A binder for this site on the hypervirulence associated protein TUDOR domain-containing protein from Gammaproteobacteria faced a mixed surface. Acidic side chains along the strands lay among arginines and aromatic rings, and covering such polar groups generally means replacing their hydrogen bonds to water.

Target sequence: MRDRVRLNPGEELKLEGSRTKGPLGETEIDTYSVINKAGEVVGSVVHSDHTAIKGFKRTQTLVQKDAEGSVLVDKRW

Starting nanobody (VHH) sequence: DVQLVESGGGLVQPGGSLRLSCAASESGFRIGSMAWYRQGPGEQRELVAVIKNRGITLYADSVKGRFTISRDNAKNMVYLLMSNLRPEDTAVYYCNRDEDSPWGQGTQVTVSS

Predicted complex (target, then binder):
Amino acid sequence: MRDRVRLNPGEELKLEGSRTKGPLGETEIDTYSVINKAGEVVGSVVHSDHTAIKGFKRTQTLVQKDAEGSVLVDKRW
Amino acid sequence: DVQLVESGGGLVQPGGSLRLSCAASESGFRIGSMAWYRQGPGEQRELVAVIKNRGITLYADSVKGRFTISRDNAKNMVYLLMSNLRPEDTAVYYCNRDEDSPWGQGTQVTVSS
């Protein structure tokens, strides 16, 4: 996950929340803030990890936005 | 970057048990969701078991009730306990974050009379 995020020097990810969806918890969704060296929130990241029960396949998504809500990264794999 | 080392494979009789280990390297990395995959002779690699970051486990139908995935986050370890092994479980077993991440060498499991 970290290797697919755009971070400027000194920026870090801070986990803000984690939740699951589906009756078996087959989707895991993690929400992060991007924090700069000054401690300011300069963006967000939402990562999902879905395991389909039928066919038993994994799909992940990652969306990173800047502080203004513009999409910087939008990946599925 | 995460490096993965699988171990614990071997030759076992049908009905036997093995415990596979996956050591994940890290530098400031916390292990996210992890999975075991296997690839039999001439076959595509298939997903066998998943352990989510919060500890939820999911299994392929072919191994439900026989395999148990677990993790020890303090040691950066993921395990696969395989019980009641069958010849069709013969494969190279791999741990990984997902199918698009670099693969380790794997560990061979052979179930034969």
């Amino acid at each position: 996950m970290r290797d697919r995020v755009r971070l400027n020097p000194g920026e870090e990810l801070k986990l803000e929340g984690s939740r699951t969806k589906g009756p078996l918890g087959e989707t895991e969704i993690d929400t992060y803030s991007v924090i700069n060296k000054a401690g300011e929130v300069v963006g967000s990241v939402v990562h999902s990890d879905h395991t389909a029960i039928k066919g038993f396949k994994r799909t992940q998504t990652l969306v990173q936005k800047d502080a203004e809500g513009s999409v910087l990264v939008d990946k599925r794999w | 970057d995460v490096q993965l080392v699988e171990s614990g494979g071997g030759l076992v009789q049908p009905g036997g048990s093995l415990r596979l280990s996956c050591a994940a390297s890290e530098s400031g990395f916390r292990i996210g969701s992890m999975a075991w995959y296997r690839q039999g002779p001439g076959e595509q690699r298939e997903l066998v078991a998943v352990i989510k970051n919060r500890g939820i486990t999911l299994y392929a139908d072919s191994v439900k009730g026989r395999f148990t995935i677990s993790r020890d986050n303090a040691k950066n370890m993921v395990y696969l306990l395989m019980s009641n092994l069958r010849p069709e479980d013969t494969a190279v077993y791999y741990c990984n974050r997902d199918e698009d991440s670099p693969w380790g060498q794997g560990t061979q499991v052979t179930v034969s009379s």

All structures and binding outcomes here came from computation, not experiment. Each trial modified the baseline, the best design up to that point, and its substitutions were kept only if it ranked higher. Substitutions are always in the binder, and numbering is sequential along each chain rather than by an antibody scheme.

## Trial 1: Tyr59Trp/Asp100Trp

Tyr59Trp/Asp100Trp ranked level with the starting design. In CDR2, either ring at position 59 only grazed target Phe56, while in CDR3, Trp100 lay against target Trp77 as aspartate had. The added bulk found no new partners, and framework contacts with target Arg58 were lost.

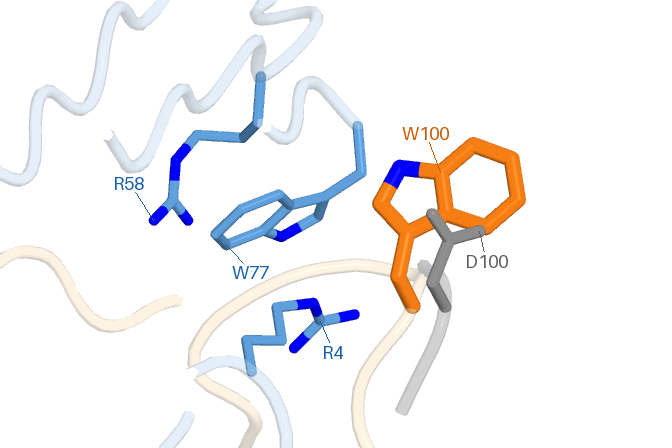
Asp100Trp with target Arg4, Arg58 and Trp77, showing the old side chain in gray, the new one in orange and target residues in blue. Dashes in these pictures mark polar contacts in a single prediction; only those that persist from model to model count as bonds in the text.

## Trial 2: Arg30Ser/Ile56Thr

Arg30Ser/Ile56Thr ranked higher and became the baseline. CDR1 position 30 had no lasting target contact before or after. In CDR2, Ile56 had rested on target Thr20, whereas the smaller threonine met the target loop at Gly25. That fit may have helped, but neither substitution was tested alone.

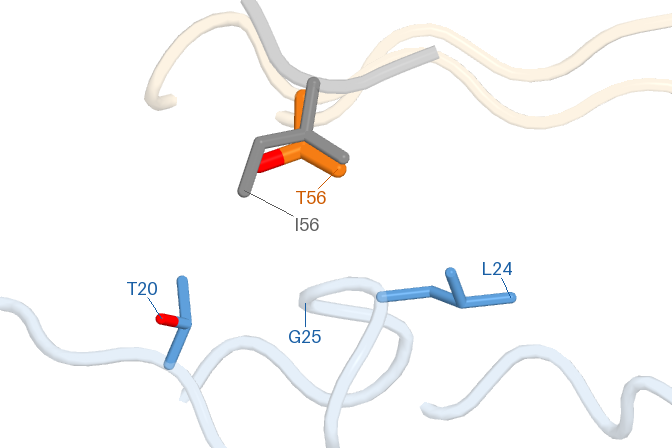
Ile56Thr with target Thr20, Leu24 and Gly25.

## Trial 3: Leu58Glu/Asp98Leu

Leu58Glu/Asp98Leu ranked far lower, and the complex could not be modelled reliably. CDR2 Leu58 had covered target Glu26, Thr51 and Phe56, and CDR3 Asp98 had hydrogen-bonded to target Gln60 and Trp77. A carboxylate beside target Glu26 may have been repelled, and leucine could not reproduce the aspartate's bonds.

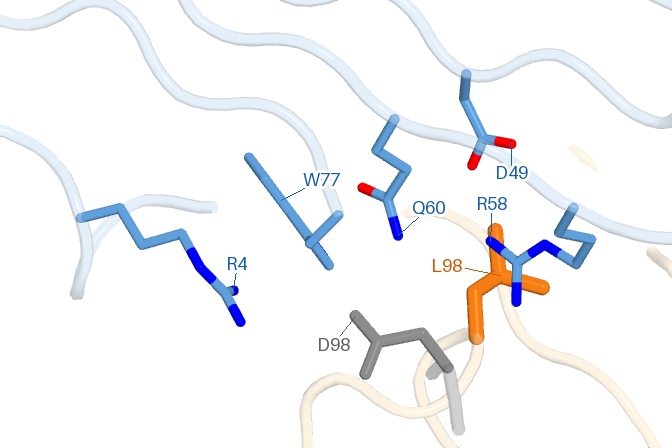
Asp98Leu laid onto the earlier design's pose, with target Arg4, Gln60 and Trp77.

## Trial 4: Asn53Ser/Tyr59Met

The ranking was essentially unchanged by Asn53Ser/Tyr59Met. Ser53 in CDR2 kept its backbone hydrogen bond to target Glu28 and added side-chain bonds to target Glu28 and Asp30, while Met59 remained marginal. The new bonds perhaps only repaid the cost of displacing water.

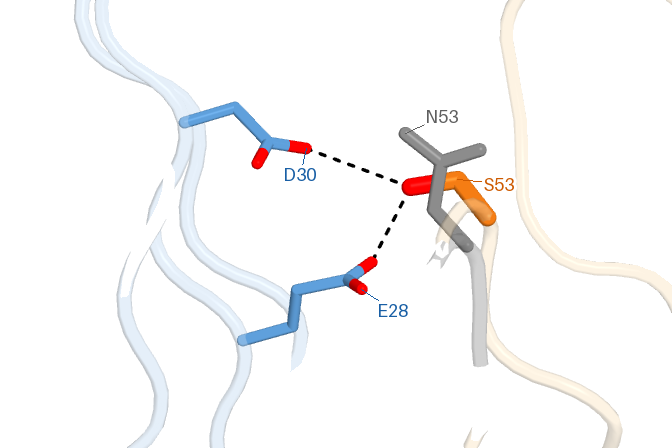
Asn53Ser with target Glu28 and Asp30.

## Trial 5: Lys52Tyr/Arg54His

Lys52Tyr/Arg54His, both in CDR2, ranked about even with the baseline. Tyr52 gave up the lysine's salt bridge to target Asp49 but removed a positive charge near target Arg58. It also added packing against target Glu26 and Asp49 and a bond to the target Thr51 backbone. His54 retained the backbone bond to target Glu28 but lost the arginine's packing against target Ser18 and Glu28. Gains and losses may have cancelled.

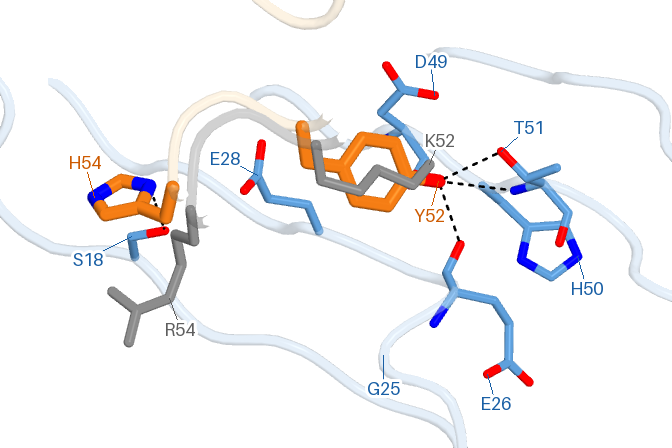
Lys52Tyr/Arg54His with target Ser18, Glu26, Glu28, Asp49 and Thr51.

## Trial 6: Ser33Lys/Lys52His

With Ser33Lys/Lys52His, the design ranked far lower and had no dependable binding mode. CDR1 Ser33 had hydrogen-bonded to target Asp49, which also paired with binder Lys52. Lysine may have been too long for position 33, or histidine too short to maintain the network at 52.

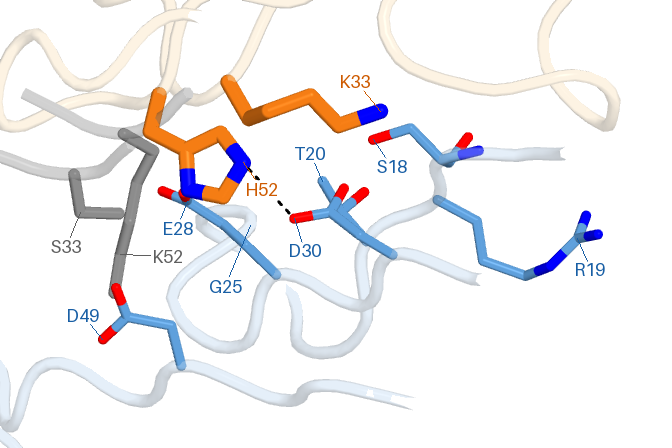
Ser33Lys/Lys52His with target Thr20, Glu28, Asp30 and Asp49.

## Trial 7: Arg54Gln/Leu58Phe

Arg54Gln/Leu58Phe ranked lower. Gln54 formed hydrogen bonds to target Ser18, and Phe58 added target Ile53 to the leucine's partners, but binder Thr56 lost contact with target Gly25. The larger ring may have disturbed the local fit, although the contacts gave no clear explanation.

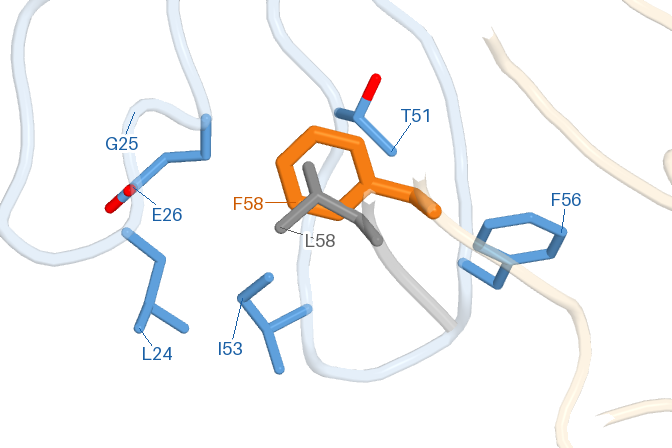
Leu58Phe with target Glu26, Thr51, Ile53 and Phe56.

## Trial 8: Lys52Tyr/Arg54Ser

Lys52Tyr/Arg54Ser ranked far higher, and both substitutions were carried forward. Tyr52 again lay against target Glu26, Glu28 and Asp49, bonding to the target backbone at Glu26, Asp49 and Thr51. Ser54 engaged target Glu28 through both backbone and hydroxyl. Nearby, binder Asn53 gained a bond to target Asp30, and binder Ile31 reached target Tyr32.

Only position 54 distinguished this design from that of trial 5, so serine outperformed histidine alongside Tyr52. A small hydrogen-bond donor probably let CDR2 settle against the acidic strand.

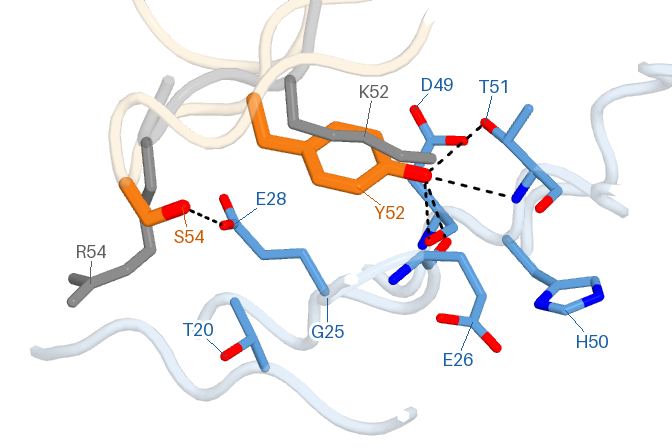
Lys52Tyr/Arg54Ser with target Glu26, Glu28, Asp49 and Thr51.

## Trial 9: Ile31Trp/Asn53Tyr

The Ile31Trp/Asn53Tyr variant ranked lower than the new baseline. Trp31 in CDR1 kept contact with target Tyr32 and extended to target Met1 and Arg2. Tyr53 lay against target Leu15 and Ser18 but forfeited the asparagine's hydrogen bonds to target Asp30 and Tyr32, a loss that may have outweighed the extra packing.

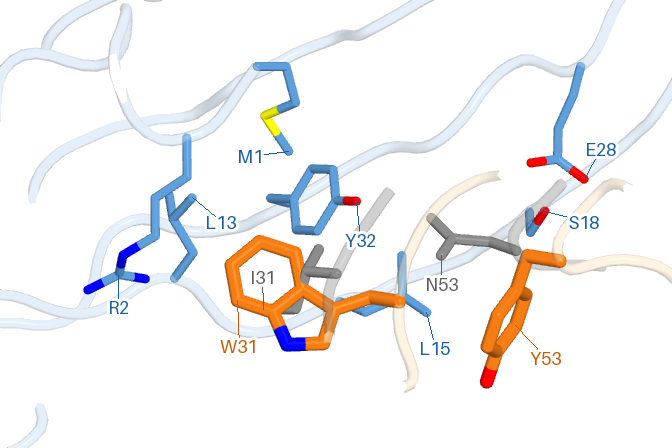
Ile31Trp/Asn53Tyr with target Met1, Arg2, Leu15, Ser18 and Tyr32.

## Trial 10: Ala35Tyr

Ala35Tyr alone ranked far lower. This CDR1 alanine had scarcely reached target Arg58, whereas tyrosine hydrogen-bonded to target Asp49 and Arg58. Those residues lost their bonds to binder Ser33 and Arg97, respectively, and binder Asp98 lost its salt bridge to target Arg4. The ring apparently intruded on an established polar network.

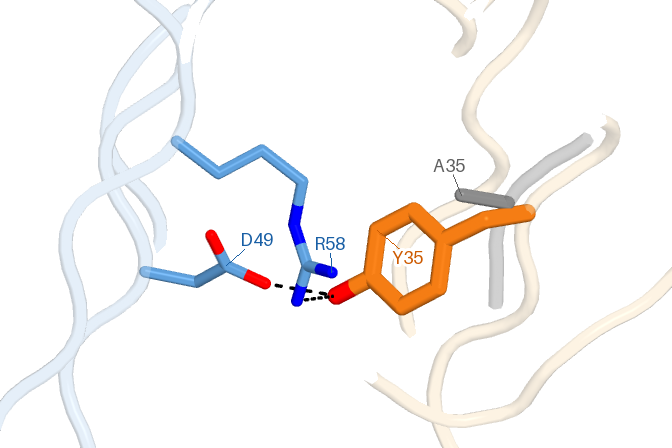
Ala35Tyr with target Asp49 and Arg58.

## Trial 11: Ser33Asn

Ser33Asn made little difference to the ranking. Asparagine preserved the hydrogen bond to target Asp49, suggesting that another compact polar residue could serve here. Elsewhere, a salt bridge from binder Asp100 to target Arg4 appeared as one from binder Arg97 to target Asp3 disappeared.

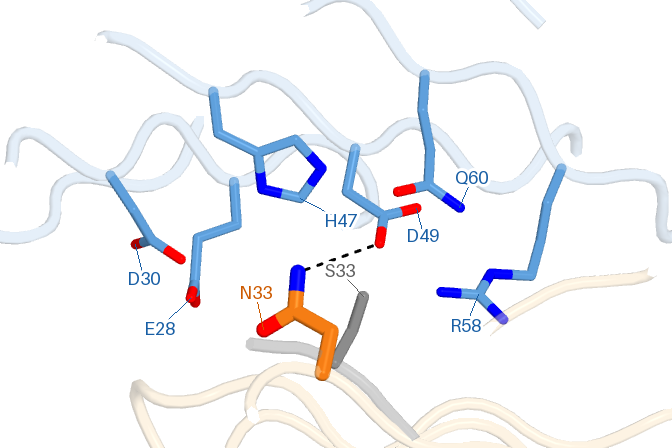
Ser33Asn with target His47, Asp49 and Arg58.

## Trial 12: Ser33Leu

Ser33Leu ranked lower. Leucine touched target Asp49 but could not hydrogen-bond to it, and binder Ile31 and Asn53 lost contacts with target Tyr32. Together with the asparagine result, this suggested that the carboxylate needed a polar neighbour.

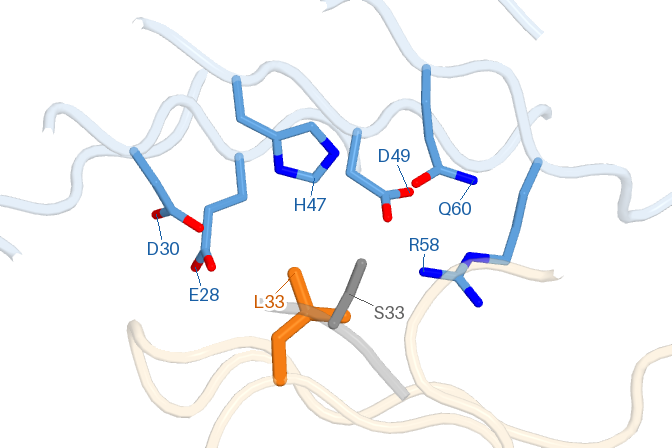
Ser33Leu with target Glu28, Asp30 and Asp49.

## Trial 13: Leu58Trp/Asp100Tyr

The design carrying Leu58Trp/Asp100Tyr ranked far lower, with no trustworthy placement on the target. Leu58 had fitted against target Leu24, Glu26, Thr51 and Phe56, while Asp100 had only skirted target Arg4 and Trp77. Crowding at the more engaged position 58 was a plausible cause, but it was not isolated.

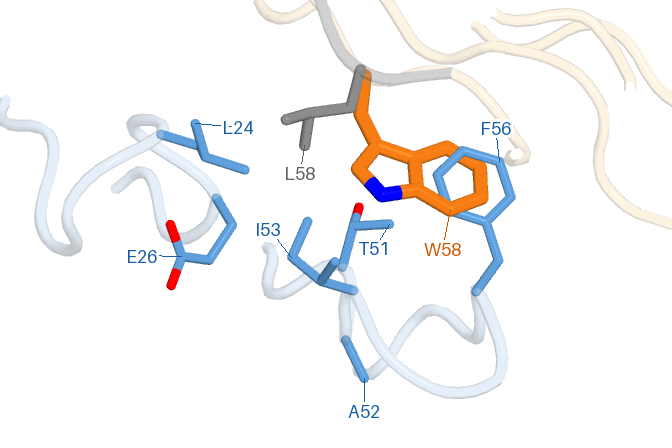
Leu58Trp superimposed on the earlier design's pose, with target Leu24, Glu26, Thr51 and Phe56.

## Trial 14: Asp98Ser

Asp98Ser lowered the ranking. Serine still hydrogen-bonded to target Trp77 but lost both the packing against it and the salt bridge to target Arg4. The aspartate's charge therefore seemed useful at this part of the site.

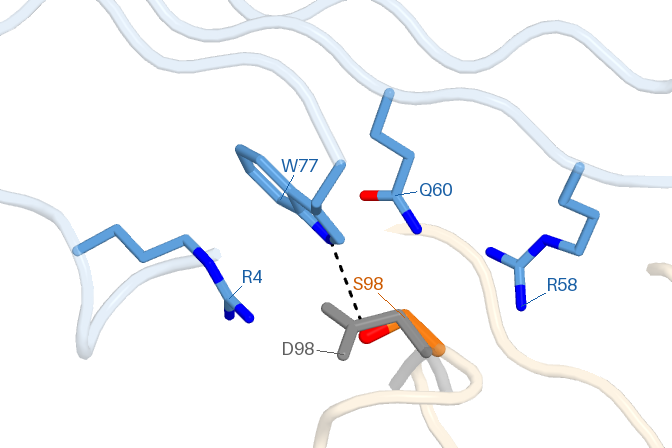
Asp98Ser with target Arg4, Gln60 and Trp77.

## Trial 15: Tyr52Leu

Tyr52Leu ranked far lower and yielded no convincing complex. Leucine lacked both the flat ring that had lain against target Glu26, Glu28 and Asp49 and the hydroxyl needed to bond to target Thr51 and the nearby backbone. Hydrophobic bulk alone appeared insufficient.

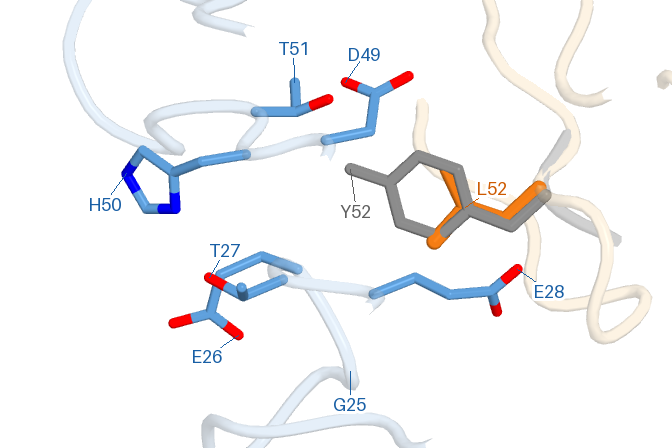
Tyr52Leu placed on the earlier design's pose, with target Glu26, Glu28, Asp49 and Thr51.

## Trial 16: Asn53Val/Leu58Ile

Asn53Val/Leu58Ile ranked lower. Val53 contacted target Leu15 and Asp30 but lacked the side-chain bonds to target Asp30 and Tyr32, echoing trial 9. Ile58 kept most of the leucine's partners but not target Leu24. Either loss could have contributed.

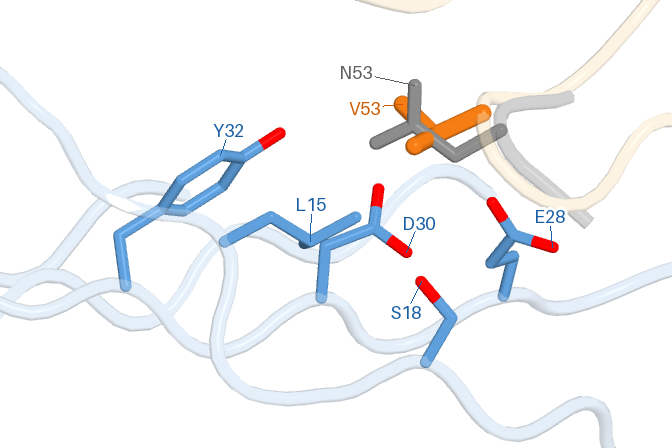
Asn53Val with target Leu15, Glu28, Asp30 and Tyr32.

## Trial 17: Tyr59Leu/Ser101Asp

With Tyr59Leu/Ser101Asp, the design ranked lower. Position 59 stayed at the fringe of target Phe56. In CDR3, Ser101 had lightly brushed target Asp3 and Arg4, and aspartate placed a negative charge near the former. Repulsion may explain the result, although binder Asn53 also lost its bond to target Tyr32.

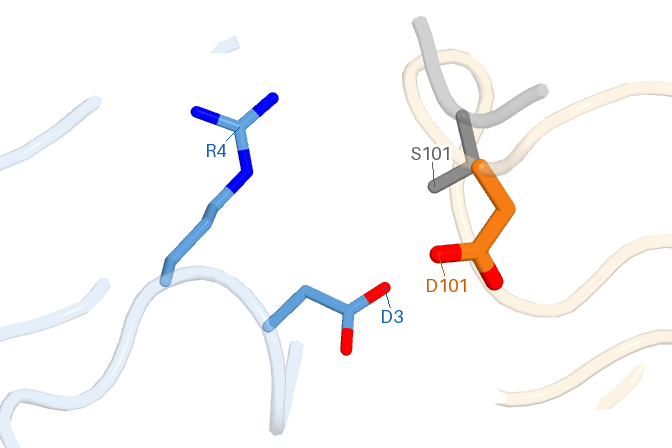
Ser101Asp with target Asp3 and Arg4.

## Trial 18: Tyr59Val

Tyr59Val ranked higher and was retained. Like tyrosine, valine hardly contacted target Phe56, and the only addition was packing between binder Val50 and target Thr51. Direct contacts at position 59 did not explain the gain. The β-branched side chain may have favored the local strand conformation.

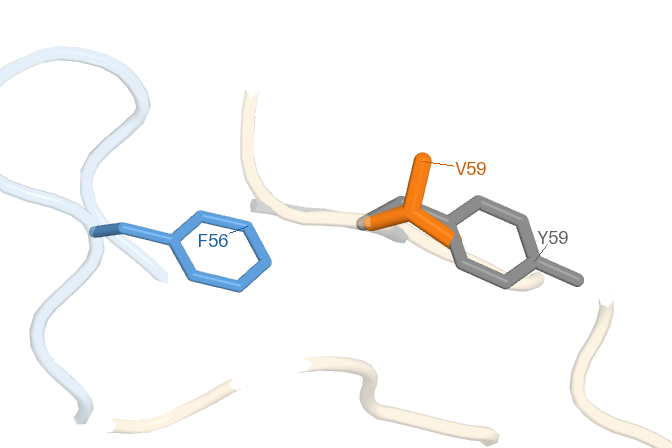
Tyr59Val with target Phe56.

## Final design and target preferences

The best design carried Arg30Ser/Lys52Tyr/Arg54Ser/Ile56Thr/Tyr59Val and ranked far higher than the start, with an interface predicted at moderate confidence.

Final sequence: DVQLVESGGGLVQPGGSLRLSCAASESGFSIGSMAWYRQGPGEQRELVAVIYNSGTTLVADSVKGRFTISRDNAKNMVYLLMSNLRPEDTAVYYCNRDEDSPWGQGTQVTVSS

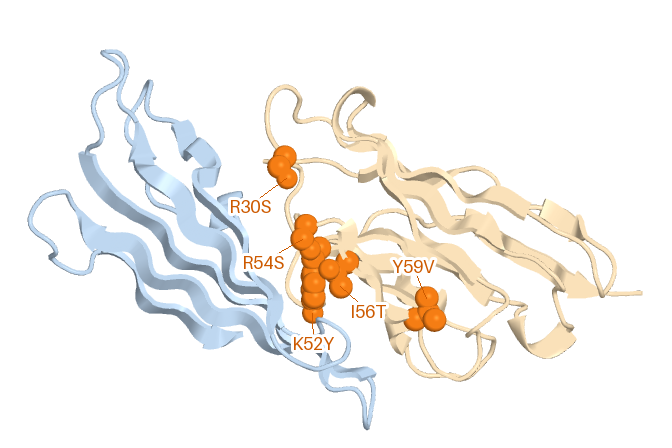
The whole final complex, with the target in pale blue, the binder in pale orange and side chains that differ from the start as orange spheres.

The predictions favored a binder that met the target's acidic patch with neutral hydrogen-bond donors: Tyr52 across target Glu26, Asp49 and Thr51, Asn53 at target Asp30 and Tyr32, a small Ser54 at target Glu28, and serine or asparagine at position 33 facing target Asp49. Binder Leu47, Val50 and Leu58 supplied packing around target Thr51, Phe56 and Arg58, and valine was preferred at the peripheral position 59. In CDR3, the favored design paired opposite charges, Arg97 with target Asp3 and Asp98 with target Arg4.

The predictions disfavored leucine at binder position 33 or 52, a large ring at 35 and serine at 98. Paired substitutions argued less firmly against valine or tyrosine at 53, replacing Leu58 and placing an acid at 101. Added contacts did not by themselves improve predicted binding, particularly when they displaced existing hydrogen bonds.